# Side-chain changes in a minibinder against a neutral zinc metallopeptidase

Target, a neutral zinc metallopeptidase from Actinomycetes: MPSAGRPLASLALAATFSLAGAGGAAAVTVPEPAPVENLEQDIKTAQTATDAYWATHWNEFFTGTYTSPTVVGLYDGTNPATAPVCGGQPLGPGNAYYCPEGDYVAWDIGLMETGYLNGDAWPYLVVAHEWGHAVQYRLAEELRSQAAELQADCFAGASLFGAAADGTLVFEDGDQQELEAALTALADQTPWTKAGDHGNAAERVEAFSTGREGGPAACLPEAP

Starting minibinder, 63 residues: MLKSFEEVKEELKEKVKDLKDFLKETNLAIFRRTLKKYGMIKYFKNAKAMYEFLKRLKKVFGV

Predicted complex (target, then binder):
């Protein structure tokens, strides 16, 4: 749907993760970060880098003024009483969202933790994808693709690799490999694991790669 | 055969009053609309090609 203001954007990913065992007892006085604390740090890095990319480069591509969406951030979708509301409905588990009504992004803690088990790159993909919807909300209608979720994937690729090129996102050893593995895992999904909203996994990987290689201009629909 | 950079640049100079001043204020979205207005969209394969042309054009005009 090419319409601005769609109340729901979701990134749902069927997990084929290999689970490591649950955490064991920690030694006394070793304040090693819990997986959630490392996850929150990576989310914040992704937020900062993605936001800076669009703030820096908006005027190269688009009219108007870029403004940052509000970051509501992590929520517990298994508890509707505390979840953020979009379109009159509490946000659910297993998803991430851009909500046009409040111009905010949010991500379910379960979605983020499950994906994070397989690599640090997961929050980068989720955050950049939802920021792609925030970008779409700000676009003139003729620049929005009818394949809105694929365009958001394309913007995600454009902004992550653009931020790396800008030096505002520094990939650690292994982060680029983890991004490639996450893209491959998305390509291994079958169409039945995510109905209609995103296209099949191969289309999502292709869209992301198009944005990586060509930047935001490559993500725009053809002019008639 | 496709038009050269110089041919498209000269056509833009004919159609856009003070092309350098236009380029100071333009971006891909404005440029795309301008190309559509003048029937010049057809010279470009896609928006990425328009963007690369615009970047080169700005460099030529020192903006």
């Amino acid at each position: 749907m090419p319409s601005a203001g769609r109340p729901l954007a979701s990134l749902a990913l069927a997990a084929t993760f290999s689970l490591a065992g649950a955490g064991g007892a920690a030694a006394v006085t070793v304040p090693e970060p819990a997986p959630v604390e490392n996850l929150e740090q990576d989310i914040k890095t992704a937020q900062t880098a993605t936001d800076a990319y669009w703030a820096t480069h908006w005027n190269e591509f688009f009219t108007g003024t870029y403004t940052s969406p509000t970051v509501v951030g992590l929520y517990d979708g298994t508890n509707p009483a505390t979840a953020p509301v979009c379109g009159g409905q509490p946000l659910g588990p297993g998803n991430a969202y851009y909500c046009p009504e409040g111009d905010y992004v949010a991500w379910d803690i379960g979605l983020m933790e499950t994906g994070y088990l397989n690599g640090d790159a997961w929050p980068y993909l989720v955050v950049a994808h939802e920021w792609g919807h925030a970008v779409q909300y700000r676009l003139a209608e003729e620049l929005r693709s009818q394949a809105a979720e694929l365009q958001a994937d394309c913007f995600a690729g454009a902004s992550l690799f653009g931020a790396a090129a800008d030096g505002t996102l520094v990939f650690e050893d292994g982060d680029q490999q983890e991004l490639e593995a996450a893209l491959t895992a998305l390509a291994d999904q079958t169409p039945w694991t995510k109905a209609g909203d995103h296209g099949n996994a191969a289309e999502r990987v292709e869209a992301f790669s198009t944005g990586r290689e060509g930047g935001p201009a490559a993500c725009l629909p053809e002019a008639p | 055969m496709l038009k050269s950079f110089e041919e498209v640049k000269e056509e833009l100079k004919e159609k856009v009053k003070d092309l350098k001043d236009f380029l100071k204020e333009t971006n891909l979205a404005i440029f795309r609309r301008t190309l559509k207005k003048y029937g010049m969209i057809k010279y470009f394969k896609n928006a990425k090609a328009m963007y690369e042309f615009l970047k080169r054009l700005k460099k030529v005009f020192g903006v």

The site comprised three stretches of the target. Binder residues 27–30, at the start of helix 3, lay along target Glu60–Thr63, and binder Arg32 and Arg33 reached target Leu143 and Glu142. Binder helix 4 and the preceding loop covered target Gly214–Ala223. All structures were generated by modelling, and effects on binding were predicted from them rather than measured. Each trial changed the current lead, initially the starting binder.

## Trial 1

Carrying Ile30→Met, Arg32→Gly, Asn46→His and Tyr51→Trp, the binder formed a weaker predicted interaction than the current lead. It could not be placed reliably, so its contacts were unknown. Glycine removed a side chain that had rested on target Leu143 and Ala223, and may have destabilised helix 3, but no change could be blamed individually.

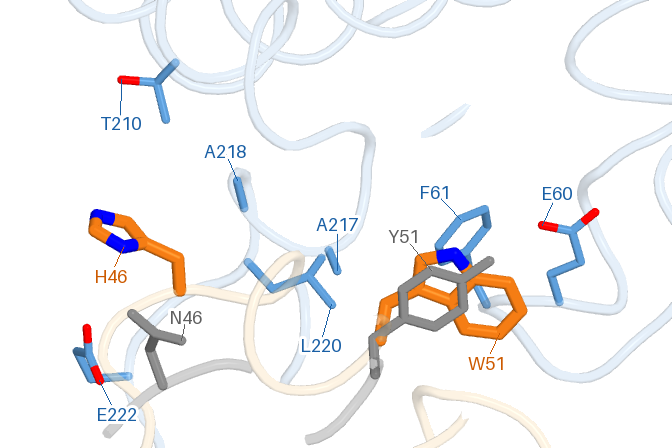
Tyr51→Trp and Asn46→His overlaid on the earlier pose, with old side chains gray, new ones orange and target residues, including Glu60, Phe61 and Glu222, blue. These views use one predicted model apiece and draw its polar contacts as dashes; the text counts only contacts that most of the models share.

## Trial 2

Swapped into the current lead, Leu28→Tyr, Arg32→Met, Ala47→Lys and Tyr51→Phe left predicted binding about the same and were not kept. Binder Tyr28 reached target Leu220, and Lys47 formed a salt bridge with target Glu222. However, positions 32 and 51 lost their hydrogen bonds to target Pro221 and Glu60, so gains and losses may have cancelled.

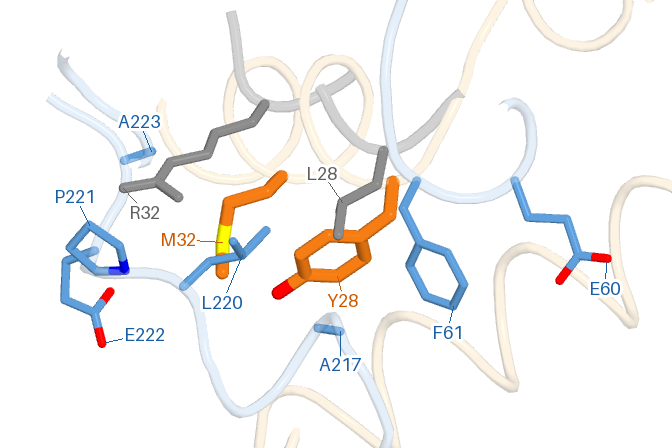
Leu28→Tyr and Arg32→Met beside target Phe61, Leu220, Pro221 and Ala223.

## Trial 3

The binder was altered by Ala47→Met. Its predicted grip tightened greatly, and it became the current lead. Both residues at this helix 4 position touched target Leu220, but the longer, flexible methionine probably covered that hydrophobic surface more fully. The gain came even though binder Arg32 lost its hold on target Leu143, Pro221 and Ala223.

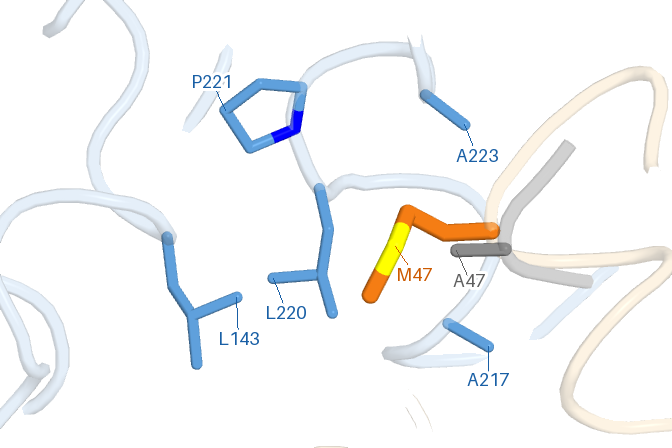
Ala47→Met with target Ala217, Leu220 and Pro221.

## Trial 4

The variant with Ile41→Lys and Met47→Ala was predicted to bind far less tightly than the current lead. No dependable pose emerged. Alanine reversed the previous gain, while lysine put a charge where the binder's loop had rested on nonpolar target Ala223 and Pro224. Losing methionine was probably costly, and the share due to lysine was unresolved.

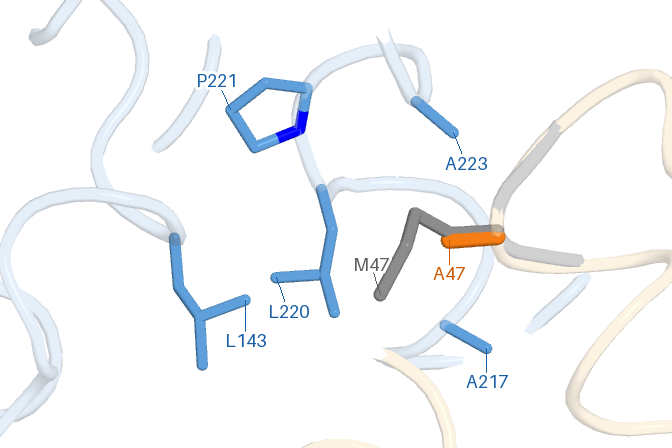
Met47→Ala near target Ala217, Leu220 and Ala223.

## Trial 5

Owing to Asn27→Lys, Arg32→Asn, Ile41→Phe and Lys48→Ser, the modelled complex weakened sharply. Its geometry was uncertain. In the lead, binder Asn27 had hydrogen-bonded to the backbone of target Phe62, and Lys48 had lain against target Gly214 and Ala218. Disturbing either could have contributed.

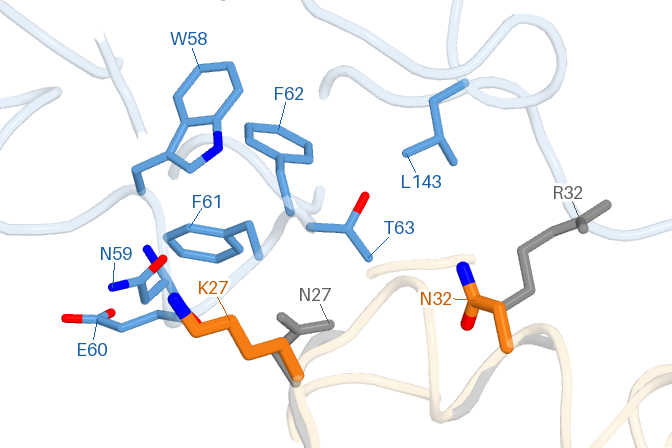
Asn27→Lys and Arg32→Asn superimposed on the earlier pose, near target Glu60, Phe62 and Leu143.

## Trial 6

Carrying Arg32→Lys, the binder had a weaker computed interaction than the current lead. Both side chains only grazed target Glu142 and Leu143 from helix 3, so the contacts did not explain the loss. Positive charge alone seemed insufficient to replace arginine.

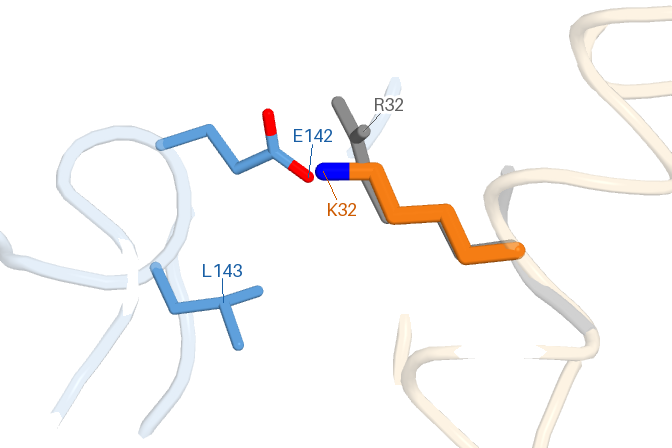
Arg32→Lys opposite target Glu142 and Leu143.

## Trial 7

Introduced into the current lead, Ile41→Ser made little difference to predicted binding and was not adopted. Isoleucine had lain on target Ala223 and Pro224, whereas serine merely brushed the proline. Hydrophobic packing from this loop position therefore appeared dispensable.

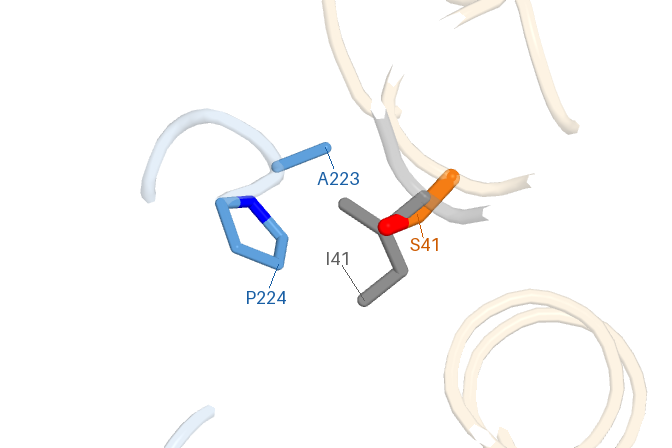
Ile41→Ser beside target Ala223 and Pro224.

## Trial 8

The binder received Ile30→Leu, Ile41→Ser, Phe44→Ile and Tyr51→His. Its predicted grip tightened markedly, and all four joined Met47 in the current lead. Binder His51, smaller than tyrosine but likewise a polar ring, kept the hydrogen bond to target Glu60 and the packing against Phe61 and Ala217. Binder Leu30 and Ser41 still met target Thr63 and Ala223, respectively, while Ile44 made no lasting contact.

Binder Arg32 also regained target Leu143 and Ala223 and hydrogen-bonded to the Glu222 backbone. That recovery may have helped, but no single change could be credited.

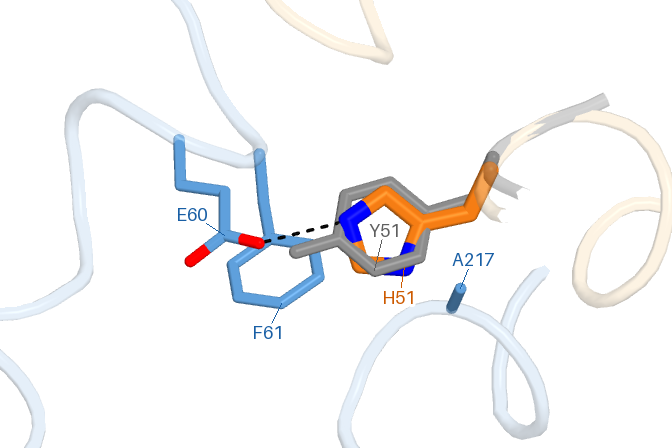
Tyr51→His among target Glu60, Phe61 and Ala217.

## Trial 9

The variant with Leu28→Gln, Arg32→Met, Arg33→Ile and Lys48→Leu was predicted to bind much less tightly than the current lead. Its placement was unreliable. The changes stripped positive charge from a binder facing an acidic site, ruling out the salt bridge from Arg33 to target Glu142. Polar glutamine may also have suited target Phe61 and Ala217 poorly.

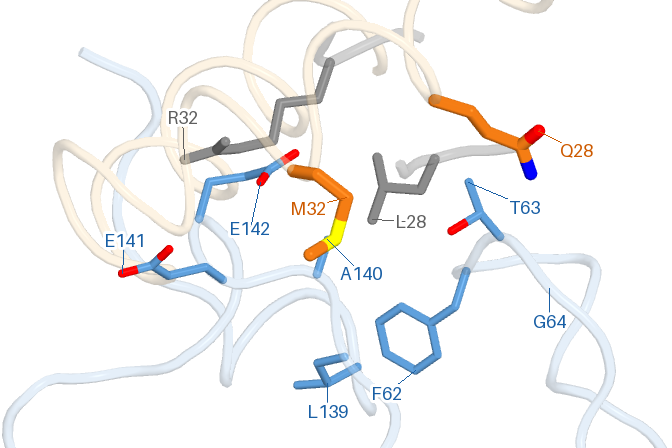
Leu28→Gln and Arg32→Met laid over the earlier pose, with target Phe62, Thr63 and Glu142.

## Trial 10

Owing to Asn27→Ser, the predicted complex became much weaker. From the loop before helix 3, asparagine had hydrogen-bonded to the backbone of target Asn59 and Phe62 and nestled against Glu60–Phe62. Serine kept only the packing with Phe62. The pose shifted, and binder Leu30 and Arg32 also lost contacts, suggesting that serine was too short to hold the helix in place.

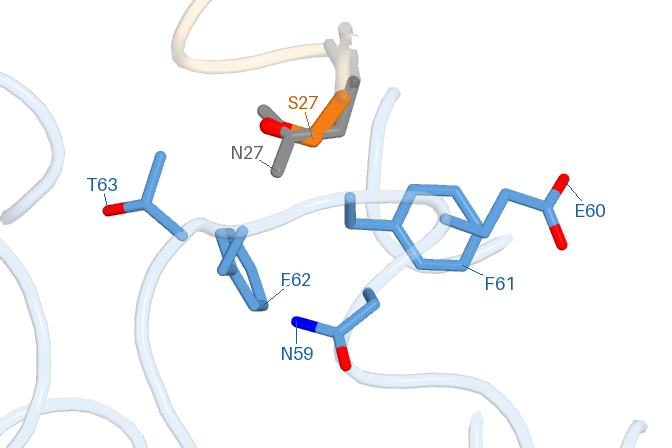
Asn27→Ser alongside target Asn59–Thr63.

## Trial 11

Carrying Ser41→Arg, Met47→Ala, His51→Met and Lys59→Glu, the binder formed a far weaker predicted interaction than the current lead. No convincing pose was found. Alanine again shortened the side chain facing target Leu220, and methionine could not replace histidine's hydrogen bond to target Glu60, both plausible costs. Binder Lys59 had made no regular contact with the target.

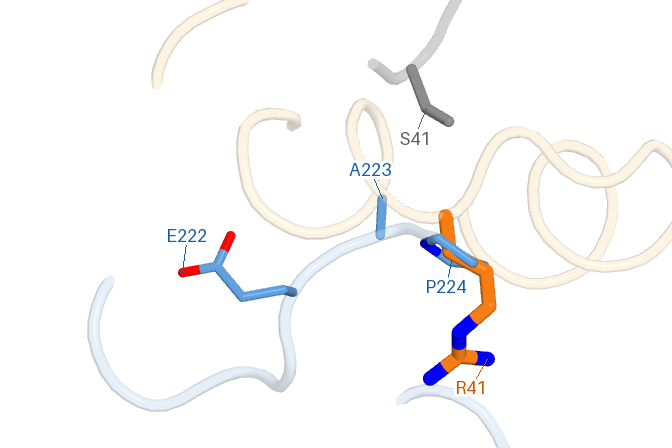
Ser41→Arg overlaid on the earlier pose, beside target Glu222–Pro224.

## Trial 12

Swapped into the current lead, Leu28→Val severely impaired predicted binding. Leucine had rested on target Phe61 and Ala217, with its backbone hydrogen-bonded to that of Glu60. The variant could not be positioned with confidence. Shorter, β-branched valine may have fitted the start of helix 3 poorly in this particular sequence.

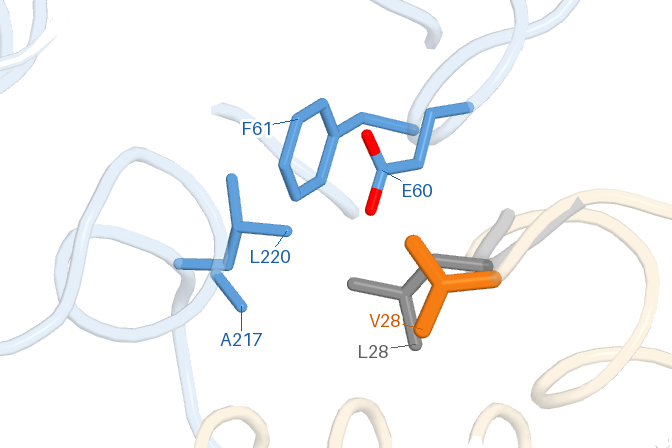
Leu28→Val superimposed on the earlier pose, near target Glu60, Phe61 and Ala217.

## Trial 13

The binder was altered by Leu28→Val and Leu30→Ile together. Its predicted grip tightened, and it became the current lead. Binder Val28 retained leucine's contacts, Ile30 still touched target Thr63, and Met47 additionally reached target Glu222. Since valine alone had fared badly, its effect apparently depended on position 30, although the nearly unchanged contacts did not show why.

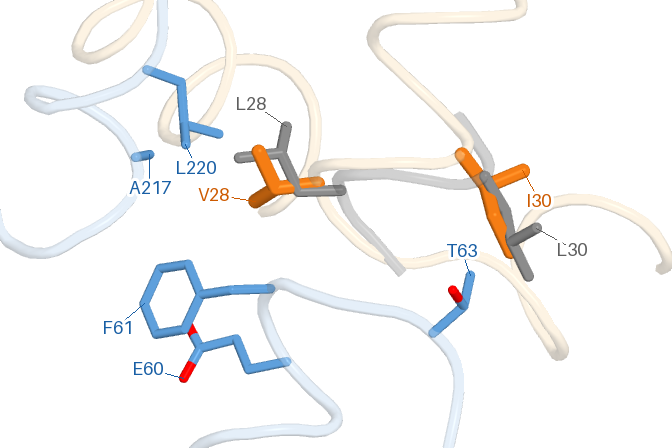
Leu28→Val and Leu30→Ile with target Glu60, Phe61, Thr63 and Ala217.

## Trial 14

The variant with Arg32→Tyr and His51→Phe was computed to bind far less tightly than the current lead. It gave no trustworthy pose. Tyrosine was unlikely to reproduce arginine's hydrogen bonds to the backbone of target Pro221 and Glu222, and phenylalanine could not donate one to target Glu60. Phe51 had been tolerated in trial 2, so its cost here was uncertain.

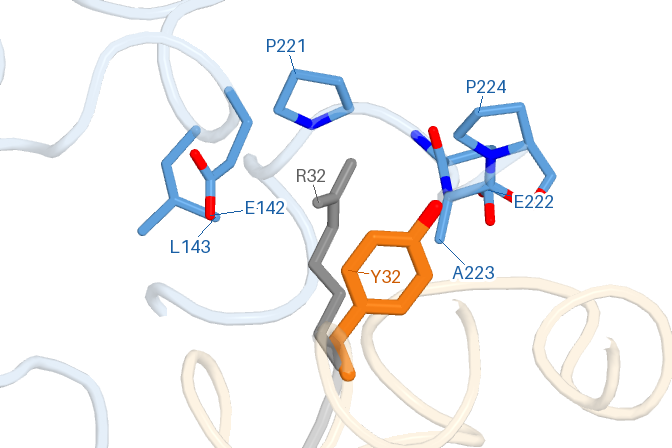
Arg32→Tyr laid over the earlier pose, with target Leu143 and Pro221–Pro224.

## Trial 15

Owing to Ala29→Leu and Arg33→Tyr, the modelled complex weakened greatly. Its arrangement was unresolved. Binder Ala29 had sat against target Phe62 with a backbone hydrogen bond to Phe61, a close approach that leucine may have crowded. Tyrosine also lacked the charge to pair with target Glu142.

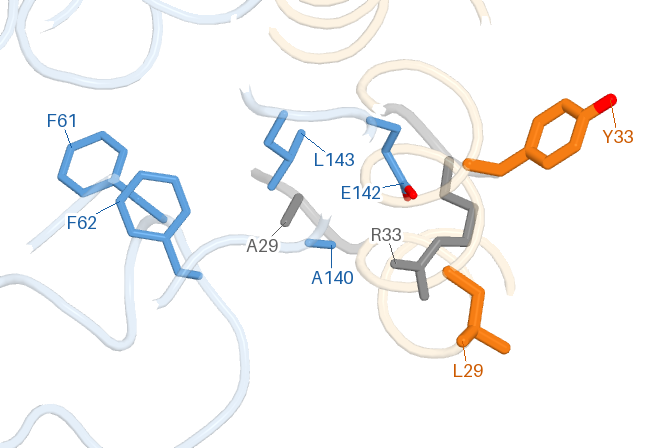
Ala29→Leu and Arg33→Tyr overlaid on the earlier pose, near target Phe61, Phe62 and Glu142.

## Trial 16

Carrying Arg33→Trp, Ser41→Tyr, Asn46→Asp and Lys55→Phe, the binder had a much weaker predicted interaction than the current lead. New contacts could not be assigned. Tryptophan precluded the salt bridge to target Glu142, and aspartate brought negative charge to a position near target Glu222. Either may have hurt, but neither was tested alone.

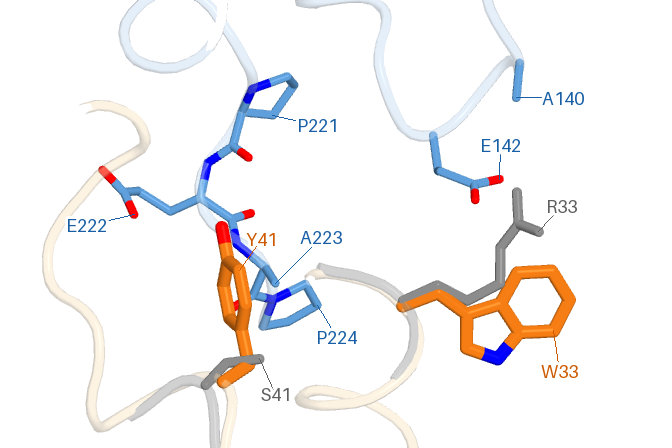
Arg33→Trp and Ser41→Tyr superimposed on the earlier pose, with target Glu142, Glu222 and Ala223.

## The best design and the preferences of the site

The design from trial 13 was the best overall, with far stronger predicted binding than the start and a confidently modelled interface. It carried Leu28→Val, Ile41→Ser, Phe44→Ile, Ala47→Met and Tyr51→His, position 30 having returned to isoleucine.

Final sequence: MLKSFEEVKEELKEKVKDLKDFLKETNVAIFRRTLKKYGMSKYIKNMKAMHEFLKRLKKVFGV

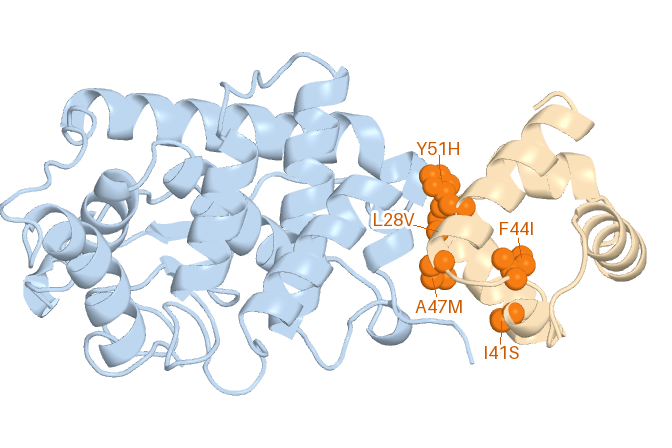
The whole final complex, with the target pale blue, the binder pale orange and side chains that differ from the start as orange spheres.

The predictions favored a binder anchored to the backbone of target Glu60–Phe62 through the side chain of Asn27 and the main chain of residues 28 and 29. They also favored a long hydrophobic methionine at binder position 47, over target Leu220, and arginine rather than lysine at 32. Single changes supported the choices at 27, 32 and 47. Binder positions 28 and 30 suited aliphatic residues chosen as a pair, with Val28 favored beside Ile30 but not Leu30.

Less directly, combined changes pointed to a small residue at binder position 29, arginine at 33 opposite target Glu142, and a hydrogen-bonding ring such as histidine at 51 against target Glu60 and Phe61. Serine sufficed at 41. The predictions argued against shortening binder Asn27 or Met47 and, more tentatively, against adding bulk at 29 or removing the positive charges that faced this acidic site.